Client: The target is a CBM2 domain-containing protein from Catellatospora: MISVRVRNTGTAPLAWTVRIQLPQGATVDGDWEADRSGQDGVWTFTPERGDLAPGASLTFGFIGRRGQGDFPVTCTVNGVACQAD

The starting antibody Fv is: VH: EVQLVESGGGLVQPGGSLRLSCAASGLTISSYDMSWVRQAPGKGLEWVSVFDKYGTTTNADSVKGRFTISRDNSKNTLYLQMNSLRAEDTAVYYCARITPNDSFNVWGQGTTVTVSS VL: DIQMTQSPSSLSASVGDRVTITCRASQSTNGLVNWYQQKPGKAPKLLIYAIYFLRSGVPSRFSGSGSGTDFTLTISSLQPEDFAIYYCQEYDKRKRMYTFGPGTKVDIK

This is the structural model for those sequences.
């Protein structure tokens, strides 16, 4: 079970897009609080409900197999690298 | 301890109205999707309505136009207004909390609604 | 609308038996299926969420599996307290609608 927190640190509503590349053998079997698209270990997550208000946060999640190697291989929010917890 | 306590069930004639309440303790209902689920005697579970944490409501087709889910955040209470009741609405009505992964993880004990002449 | 089926609708089994219950959704949505146990006169109880995670306090003899539209609840060694009705459930996020399966009754032989 993987959780991803998106936070709008700006002053305008944020139309966020999280792009995650997973290692070989990893899967996504299900997800919540975001719309998922993509294929072949590269998954894009977008809001279910409008832009994220300034100062607000949202957590979405997904489940699946972890695979081999670093998890994730890459992660970006609107092209900016994600921070690990 | 998290608890949901339903009330307001009873006997009502067809075409009548009834308002169910669900008082919550140990949780803030405005932080969760909250739902009504019913079970007719000897039958399975049927989802009825949801009031999501963003304030949007959805009703099952079987009750659309007749039932209205609502919430009073100051009283931490969920409601179901049931109008134009029919015999097939006879059921135990449960209040439940829905998690972000769409599971019903807390349930009340239910309140019984009987629609009969 | 999403329709869910469960198989079998009922079964009789002995203590110690391995029991398998299947659930099929007419469409795949967010890929998550949850499982509930209900005993007579009681509210349903969440057993398994998100396909295969046991809720805290649920015995390890319960397990879930599946993907897409086909999902399974397994009881590896049936116990006397497991005689109940079991429901699966999913969520259609496009329509914001929840659907329960029709239930599977597990009785003691």
């Amino acid at each position: 079970m993987i959780s991803v927190r998106v936070r709008n640190t700006g002053t305008a509503p944020l139309a966020w897009t999280v792009r995650i590349q997973l290692p070989q053998g990893a899967t996504v079997d299900g997800d919540w609080e975001a719309d998922r698209s993509g294929q072949d270990g590269v998954w894009t997550f977008t809001p279910e409900r409008g832009d994220l208000a300034p100062g607000a946060s949202l957590t979405f999640g997904f489940i699946g197999r972890r695979g081999q190697g670093d998890f994730p291989v890459t992660c970006t929010v609107n092209g900016v690298a994600c921070q690990a917890d | 301890e998290v608890q949901l306590v339903e009330s307001g069930g009873g006997l009502v004639q067809p075409g009548g109205s009834l308002r169910l309440s669900c008082a919550a303790s140990g949780l803030t209902i405005s932080s969760y999707d909250m739902s009504w689920v019913r079970q007719a005697p000897g039958k399975g579970l049927e989802w009825v309505s949801v009031f999501d944490k963003y304030g949007t409501t959805t009703n099952a087709d079987s009750v659309k136009g007749r039932f209205t889910i609502s919430r009073d955040n100051s009283k931490n209470t969920l409601y179901l207004q049931m109008n134009s009741l029919r015999a097939e609405d006879t059921a135990v009505y449960y209040c439940a909390r829905i998690t972000p992964n769409d599971s019903f993880n807390v349930w009340g004990q239910g309140t019984t609604v009987t629609v009969s002449s | 609308d999403i329709q869910m089926t469960q198989s079998p609708s009922s079964l009789s089994a002995s203590v110690g038996d391995r029991v398998t219950i299947t659930c099929r959704a007419s469409q795949s949505t967010n890929g998550l299926v949850n499982w509930y146990q209900q005993k007579p006169g009681k509210a349903p109880k969440l057993l398994i969420y998100a396909i295969y995670f046991l809720r805290s306090g649920v015995p390890s003899r319960f397990s879930g599996s599946g993907s897409g539209t086909d999902f399974t609840l397994t009881i590896s060694s049936l116990q006397p307290e497991d005689f109940a009705i079991y429901y699966c459930q999913e969520y259609d996020k496009r329509k914001r609608m929840y659907t329960f399966g029709p239930g599977t009754k597990v009785d003691i032989k």

Consultant: All structures and binding effects here are computed, and would need experiments to confirm them.

Client: Numbering each chain sequentially, what does heavy-chain D52→S + K53→L with light-chain N30→D + G31→D do?

Consultant: It scores below the starting design, which remains our reference. No reliable pose emerges, so the new contacts are unknown. Heavy-chain D52 and K53 normally form salt bridges with target R49 and E33. Removing those while adding acids near target D29 and D31 plausibly spoils the charge pairing.

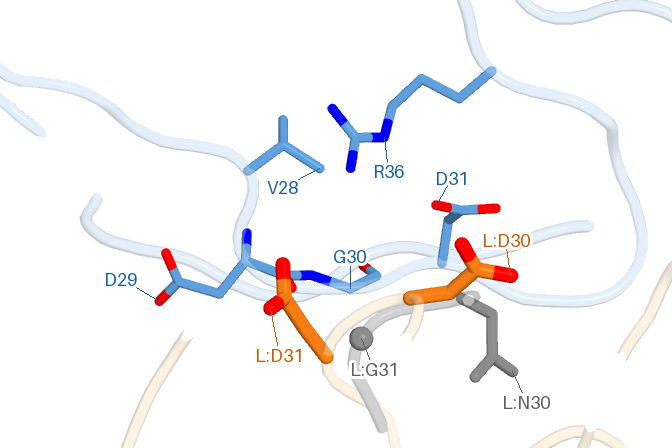
Light-chain N30→D + G31→D, overlaid on the earlier pose near target D29, G30 and D31, with old side chains gray, new ones orange and target residues blue. Throughout, dashed lines are the polar contacts of just the one model drawn; the description keeps to bonds found in a majority of the models.

Client: What about heavy-chain N101→G with light-chain Y52→R + F53→R?

Consultant: Predicted binding is about level, so the reference stays. Both arginines lie against target I63, and light-chain R52 pairs with target D29. That may offset losses, including most of the packing between heavy-chain 101 and target W32.

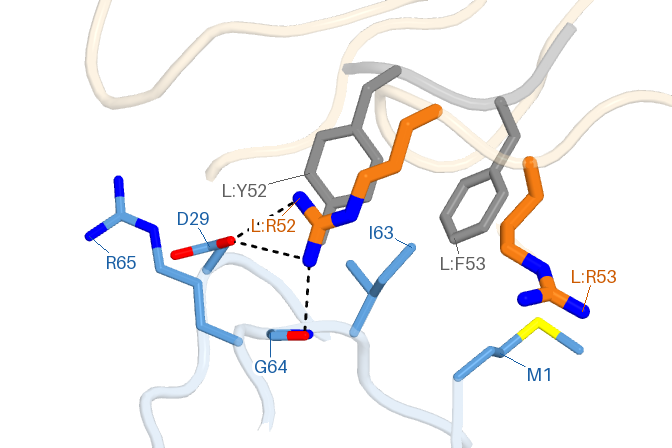
Light-chain Y52→R + F53→R beside target M1, D29 and I63.

Client: And light-chain N30→T + G31→K?

Consultant: It underperforms in silico, with no dependable binding geometry. In the reference, light-chain N30 hydrogen-bonds to the backbone of target D31, while light-chain G31 grazes target D29 and G30. Lysine may not fit that close approach.

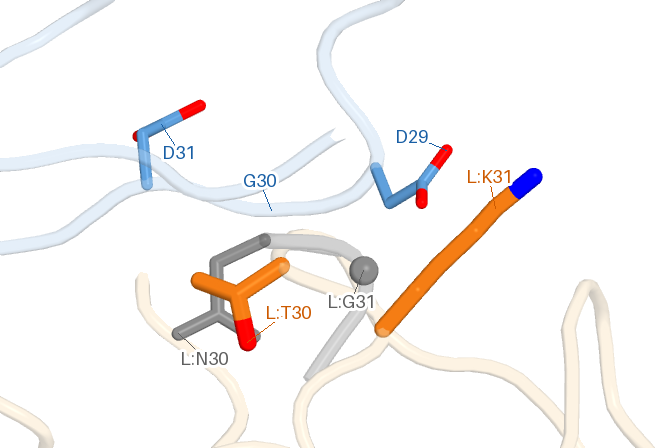
Light-chain N30→T + G31→K near target D29, G30 and D31.

Client: How does heavy-chain P100→L with light-chain G31→K + K93→R fare?

Consultant: Predicted binding is weaker, and the placement is uncertain. The original light-chain K93 forms salt bridges with target D31, D35 and E48. Arginine keeps the charge but changes the shape, although either accompanying substitution could be responsible.

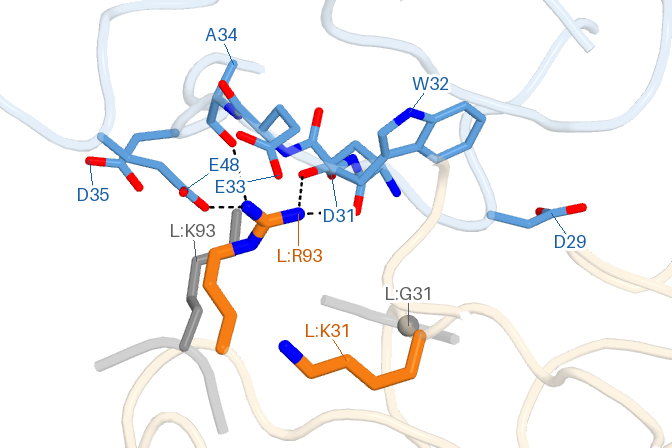
Light-chain K93→R + G31→K with target D29, D31, D35 and E48.

Client: What happens with light-chain G31→L + A50→M?

Consultant: It comes out behind in the prediction, without a trustworthy pose. Light-chain G31 only brushes target D29 and G30, as light-chain A50 does target I63. Enlarging them may crowd the interface.

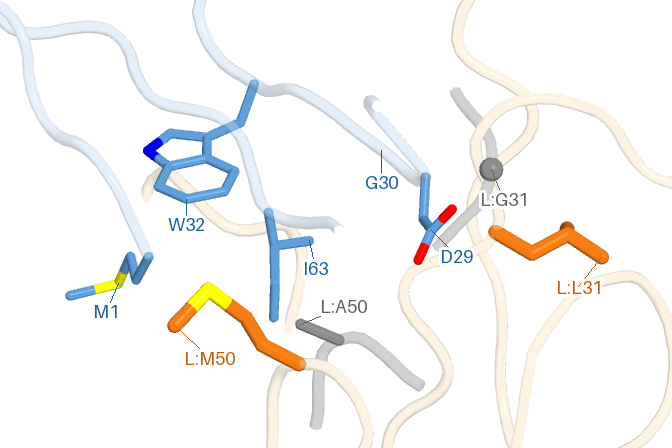
Light-chain A50→M + G31→L near target D29, G30 and I63.

Client: The next step is heavy-chain N101→T + D102→H.

Consultant: That outperforms the reference in silico and replaces it. Threonine rests against target W32 as asparagine does, while histidine lacks the aspartate's faint contact there. A methyl group may suit the indole ring, or shedding an acid may suit this acidic surface, but the contacts don't settle it.

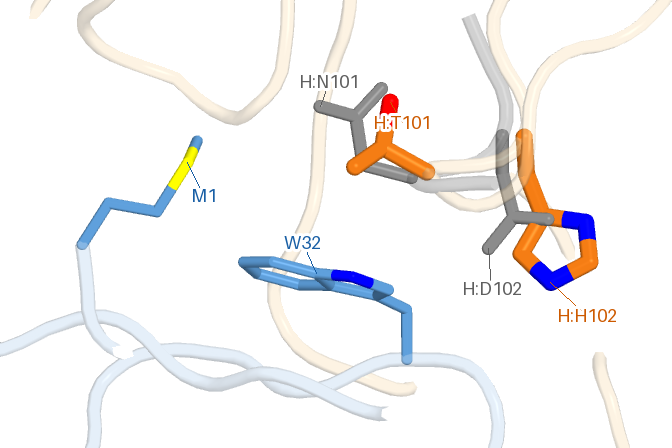
Heavy-chain N101→T + D102→H with target M1 and W32.

Client: And heavy-chain K53→L + Y54→H + P100→F with light-chain Y52→I?

Consultant: It scores far below the reference and cannot be placed reliably. Several contacts are at stake: heavy-chain K53 and P100 meet target E33, heavy-chain Y54 lies against target R49, and light-chain Y52 now hydrogen-bonds to target D29. No single substitution can be blamed.

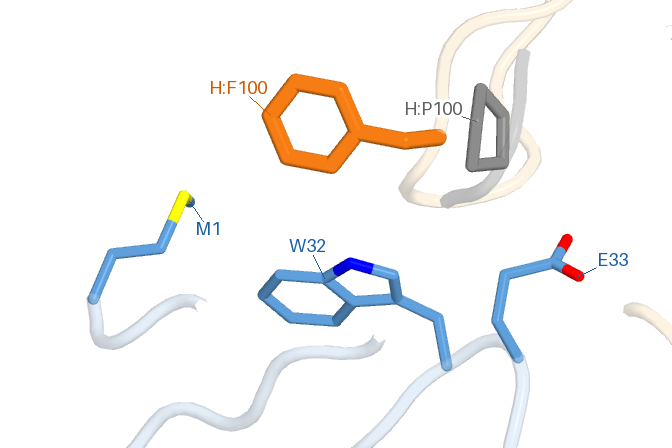
Heavy-chain P100→F near target W32 and E33.

Client: What does light-chain F53→L do alone?

Consultant: Predicted binding is stronger, and the leucine carries forward. It touches target M1 and I63 just as phenylalanine does, suggesting that a smaller aliphatic group fits this hydrophobic patch better. Elsewhere, light-chain K93 gains packing against target E48, while light-chain L32 and I51 lose theirs against target I63.

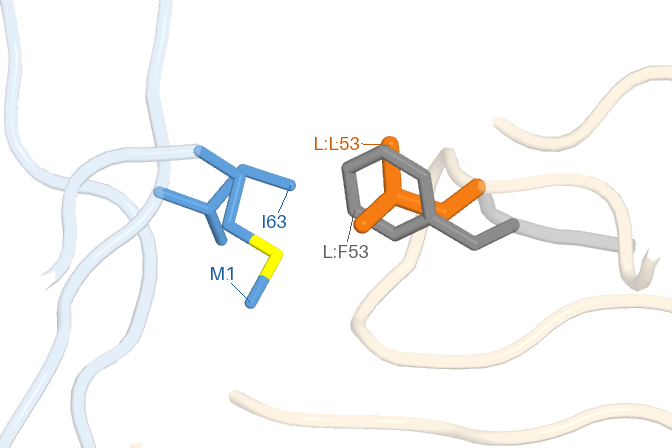
Light-chain F53→L beside target M1 and I63.

Client: How about heavy-chain D52→E with light-chain Y52→L?

Consultant: It comes out far behind in the prediction. Glutamate preserves the salt bridge to target R49, but heavy-chain K53 loses its bridge to target E33. Leucine still touches target I63 but gives up tyrosine's hydrogen bond and packing with target D29. Either loss could matter.

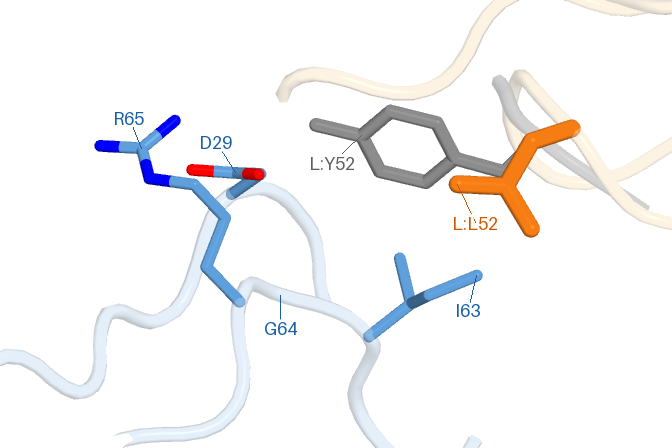
Light-chain Y52→L with target D29 and I63.

Client: And light-chain G31→F + Y52→F?

Consultant: This pair scores below the reference. Light-chain F52 keeps its ring against target D29 and I63 but has no hydroxyl for the hydrogen bond. Light-chain F31 makes only glancing contacts, so its bulk seems to offer little in return.

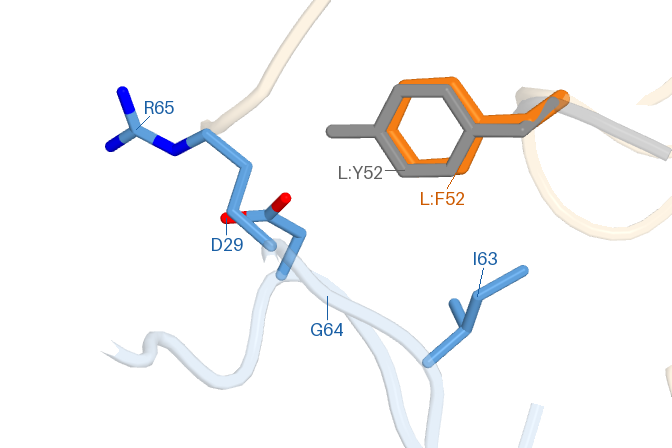
Light-chain Y52→F beside target D29 and I63.

Client: What of heavy-chain S103→D with light-chain V33→L + R55→Q + Y91→F?

Consultant: It comes out ahead in the prediction and becomes the reference. None of these positions consistently touches the target, before or after, so direct contacts don't explain the gain. An effect on loop support is possible.

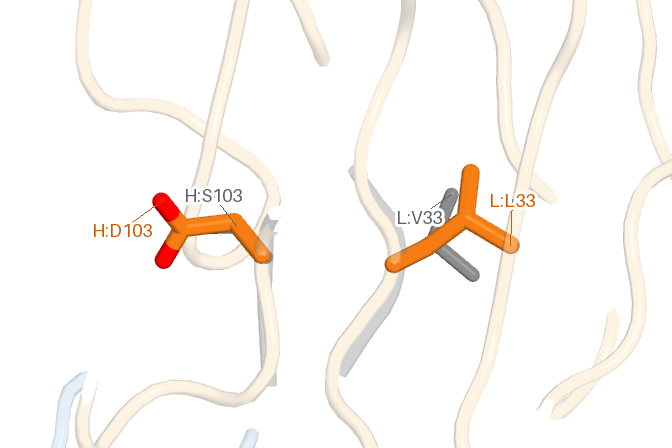
Heavy-chain S103→D and light-chain V33→L, with no target residue close enough to draw.

Client: Then heavy-chain T99→Q with light-chain N30→G + K95→T?

Consultant: It scores above the reference, and all three carry forward. Light-chain 30 keeps its backbone hydrogen bond to target D31, which needs no side chain; the other two make no lasting contact. Light-chain R96 gains a salt bridge to target E48, while light-chain K93 loses one to target D35. The loops may be settling differently.

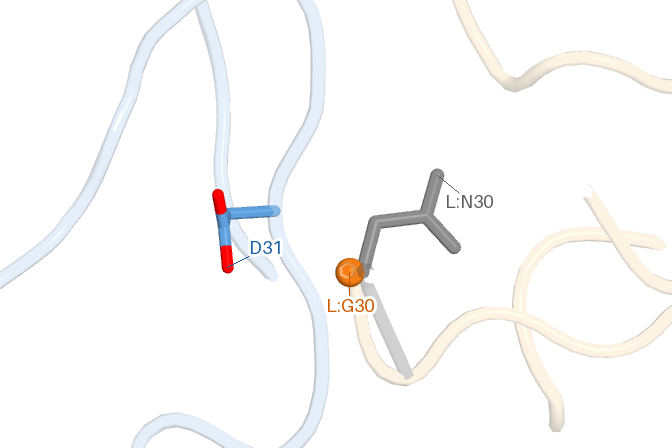
Light-chain N30→G next to target D31.

Client: How does light-chain L32→G + Y52→L compare?

Consultant: Predicted binding is much weaker. Glycine gives up leucine's packing against target G30 and W32, leaving only a faint touch on the tryptophan. At light-chain 52, leucine again holds target I63 but loses target D29.

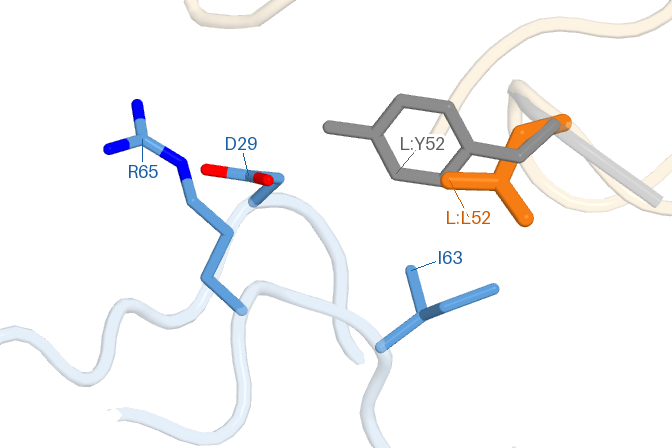
Light-chain Y52→L near target D29, I63 and R65.

Client: And heavy-chain H102→L with light-chain L32→R + Y52→F + L53→A?

Consultant: It underperforms heavily in silico, leaving no credible pose to inspect. Judging from the old contacts, it puts a charge where leucine meets target W32, removes the hydroxyl that bonds to target D29, and shrinks the cover over target M1 and I63.

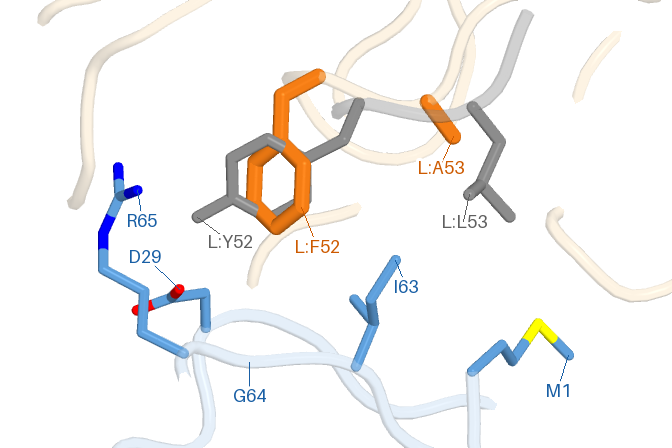
Light-chain Y52→F + L53→A with target M1, D29 and I63.

Client: What about light-chain G30→N + L53→Y?

Consultant: It scores below the reference, despite new hydrogen bonds from asparagine to target D31 and from tyrosine to the backbone of target M1. Light-chain I51 and S67 lose their packing against target D29. The result fits a preference for leucine over a ring at light-chain 53, though this step doesn't isolate it.

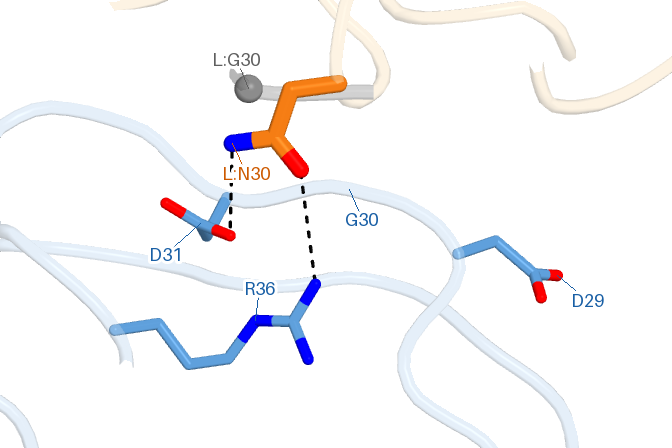
Light-chain G30→N near target D29, G30 and D31.

Client: And light-chain L32→F + R96→T?

Consultant: Predicted binding is far weaker. Phenylalanine keeps contact with target W32 but loses target G30, and threonine cannot replace arginine's salt bridge to target E48. The backbone bond to target D31 and the bridge from heavy-chain D52 to target R49 also disappear, suggesting a wider shift.

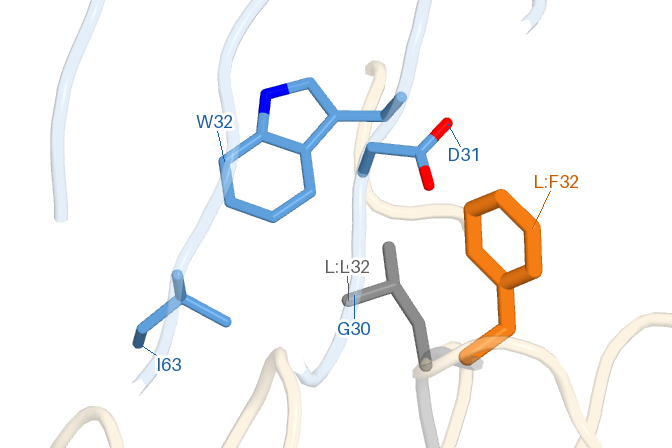
Light-chain L32→F beside target G30, D31 and W32.

Client: Which design is best overall?

Consultant: The one combining heavy-chain T99→Q + N101→T + D102→H + S103→D with light-chain N30→G + V33→L + F53→L + R55→Q + Y91→F + K95→T. It scores far above the start, with a confidently predicted interface.

Its sequence is: VH: EVQLVESGGGLVQPGGSLRLSCAASGLTISSYDMSWVRQAPGKGLEWVSVFDKYGTTTNADSVKGRFTISRDNSKNTLYLQMNSLRAEDTAVYYCARIQPTHDFNVWGQGTTVTVSS VL: DIQMTQSPSSLSASVGDRVTITCRASQSTGGLLNWYQQKPGKAPKLLIYAIYLLQSGVPSRFSGSGSGTDFTLTISSLQPEDFAIYYCQEFDKRTRMYTFGPGTKVDIK

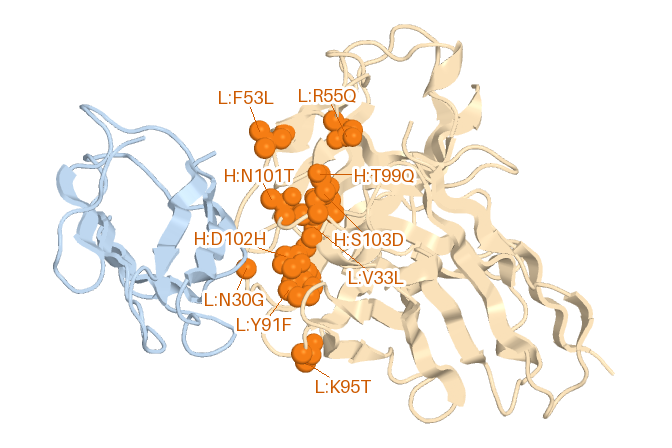
The whole final complex, with the target pale blue, the binder pale orange and side chains that differ from the start as orange spheres.

Client: So what does this target want from a binder?

Consultant: The predictions favor moderately sized side chains on its hydrophobic spots: light-chain L53 against target M1 and I63, and light-chain L32 and heavy-chain T101 against target W32. Only the leucine at light-chain 53 is supported by a lone substitution; the other preferences are inferred from combinations.

They also favor matched polar partners. Light-chain Y52 hydrogen-bonds to target D29, where arginine may be tolerated too, and the backbone of light-chain G30 meets that of target D31. Light-chain K93 pairs with target D31 and E48, light-chain R96 with target E48, and heavy-chain D52 with target R49, alongside packing from heavy-chain Y54.

They argue against enlarging light-chain G31, replacing light-chain L32, or leaving light-chain 52 without a hydrogen-bond donor. Every variant with one of those changes comes out behind in the prediction.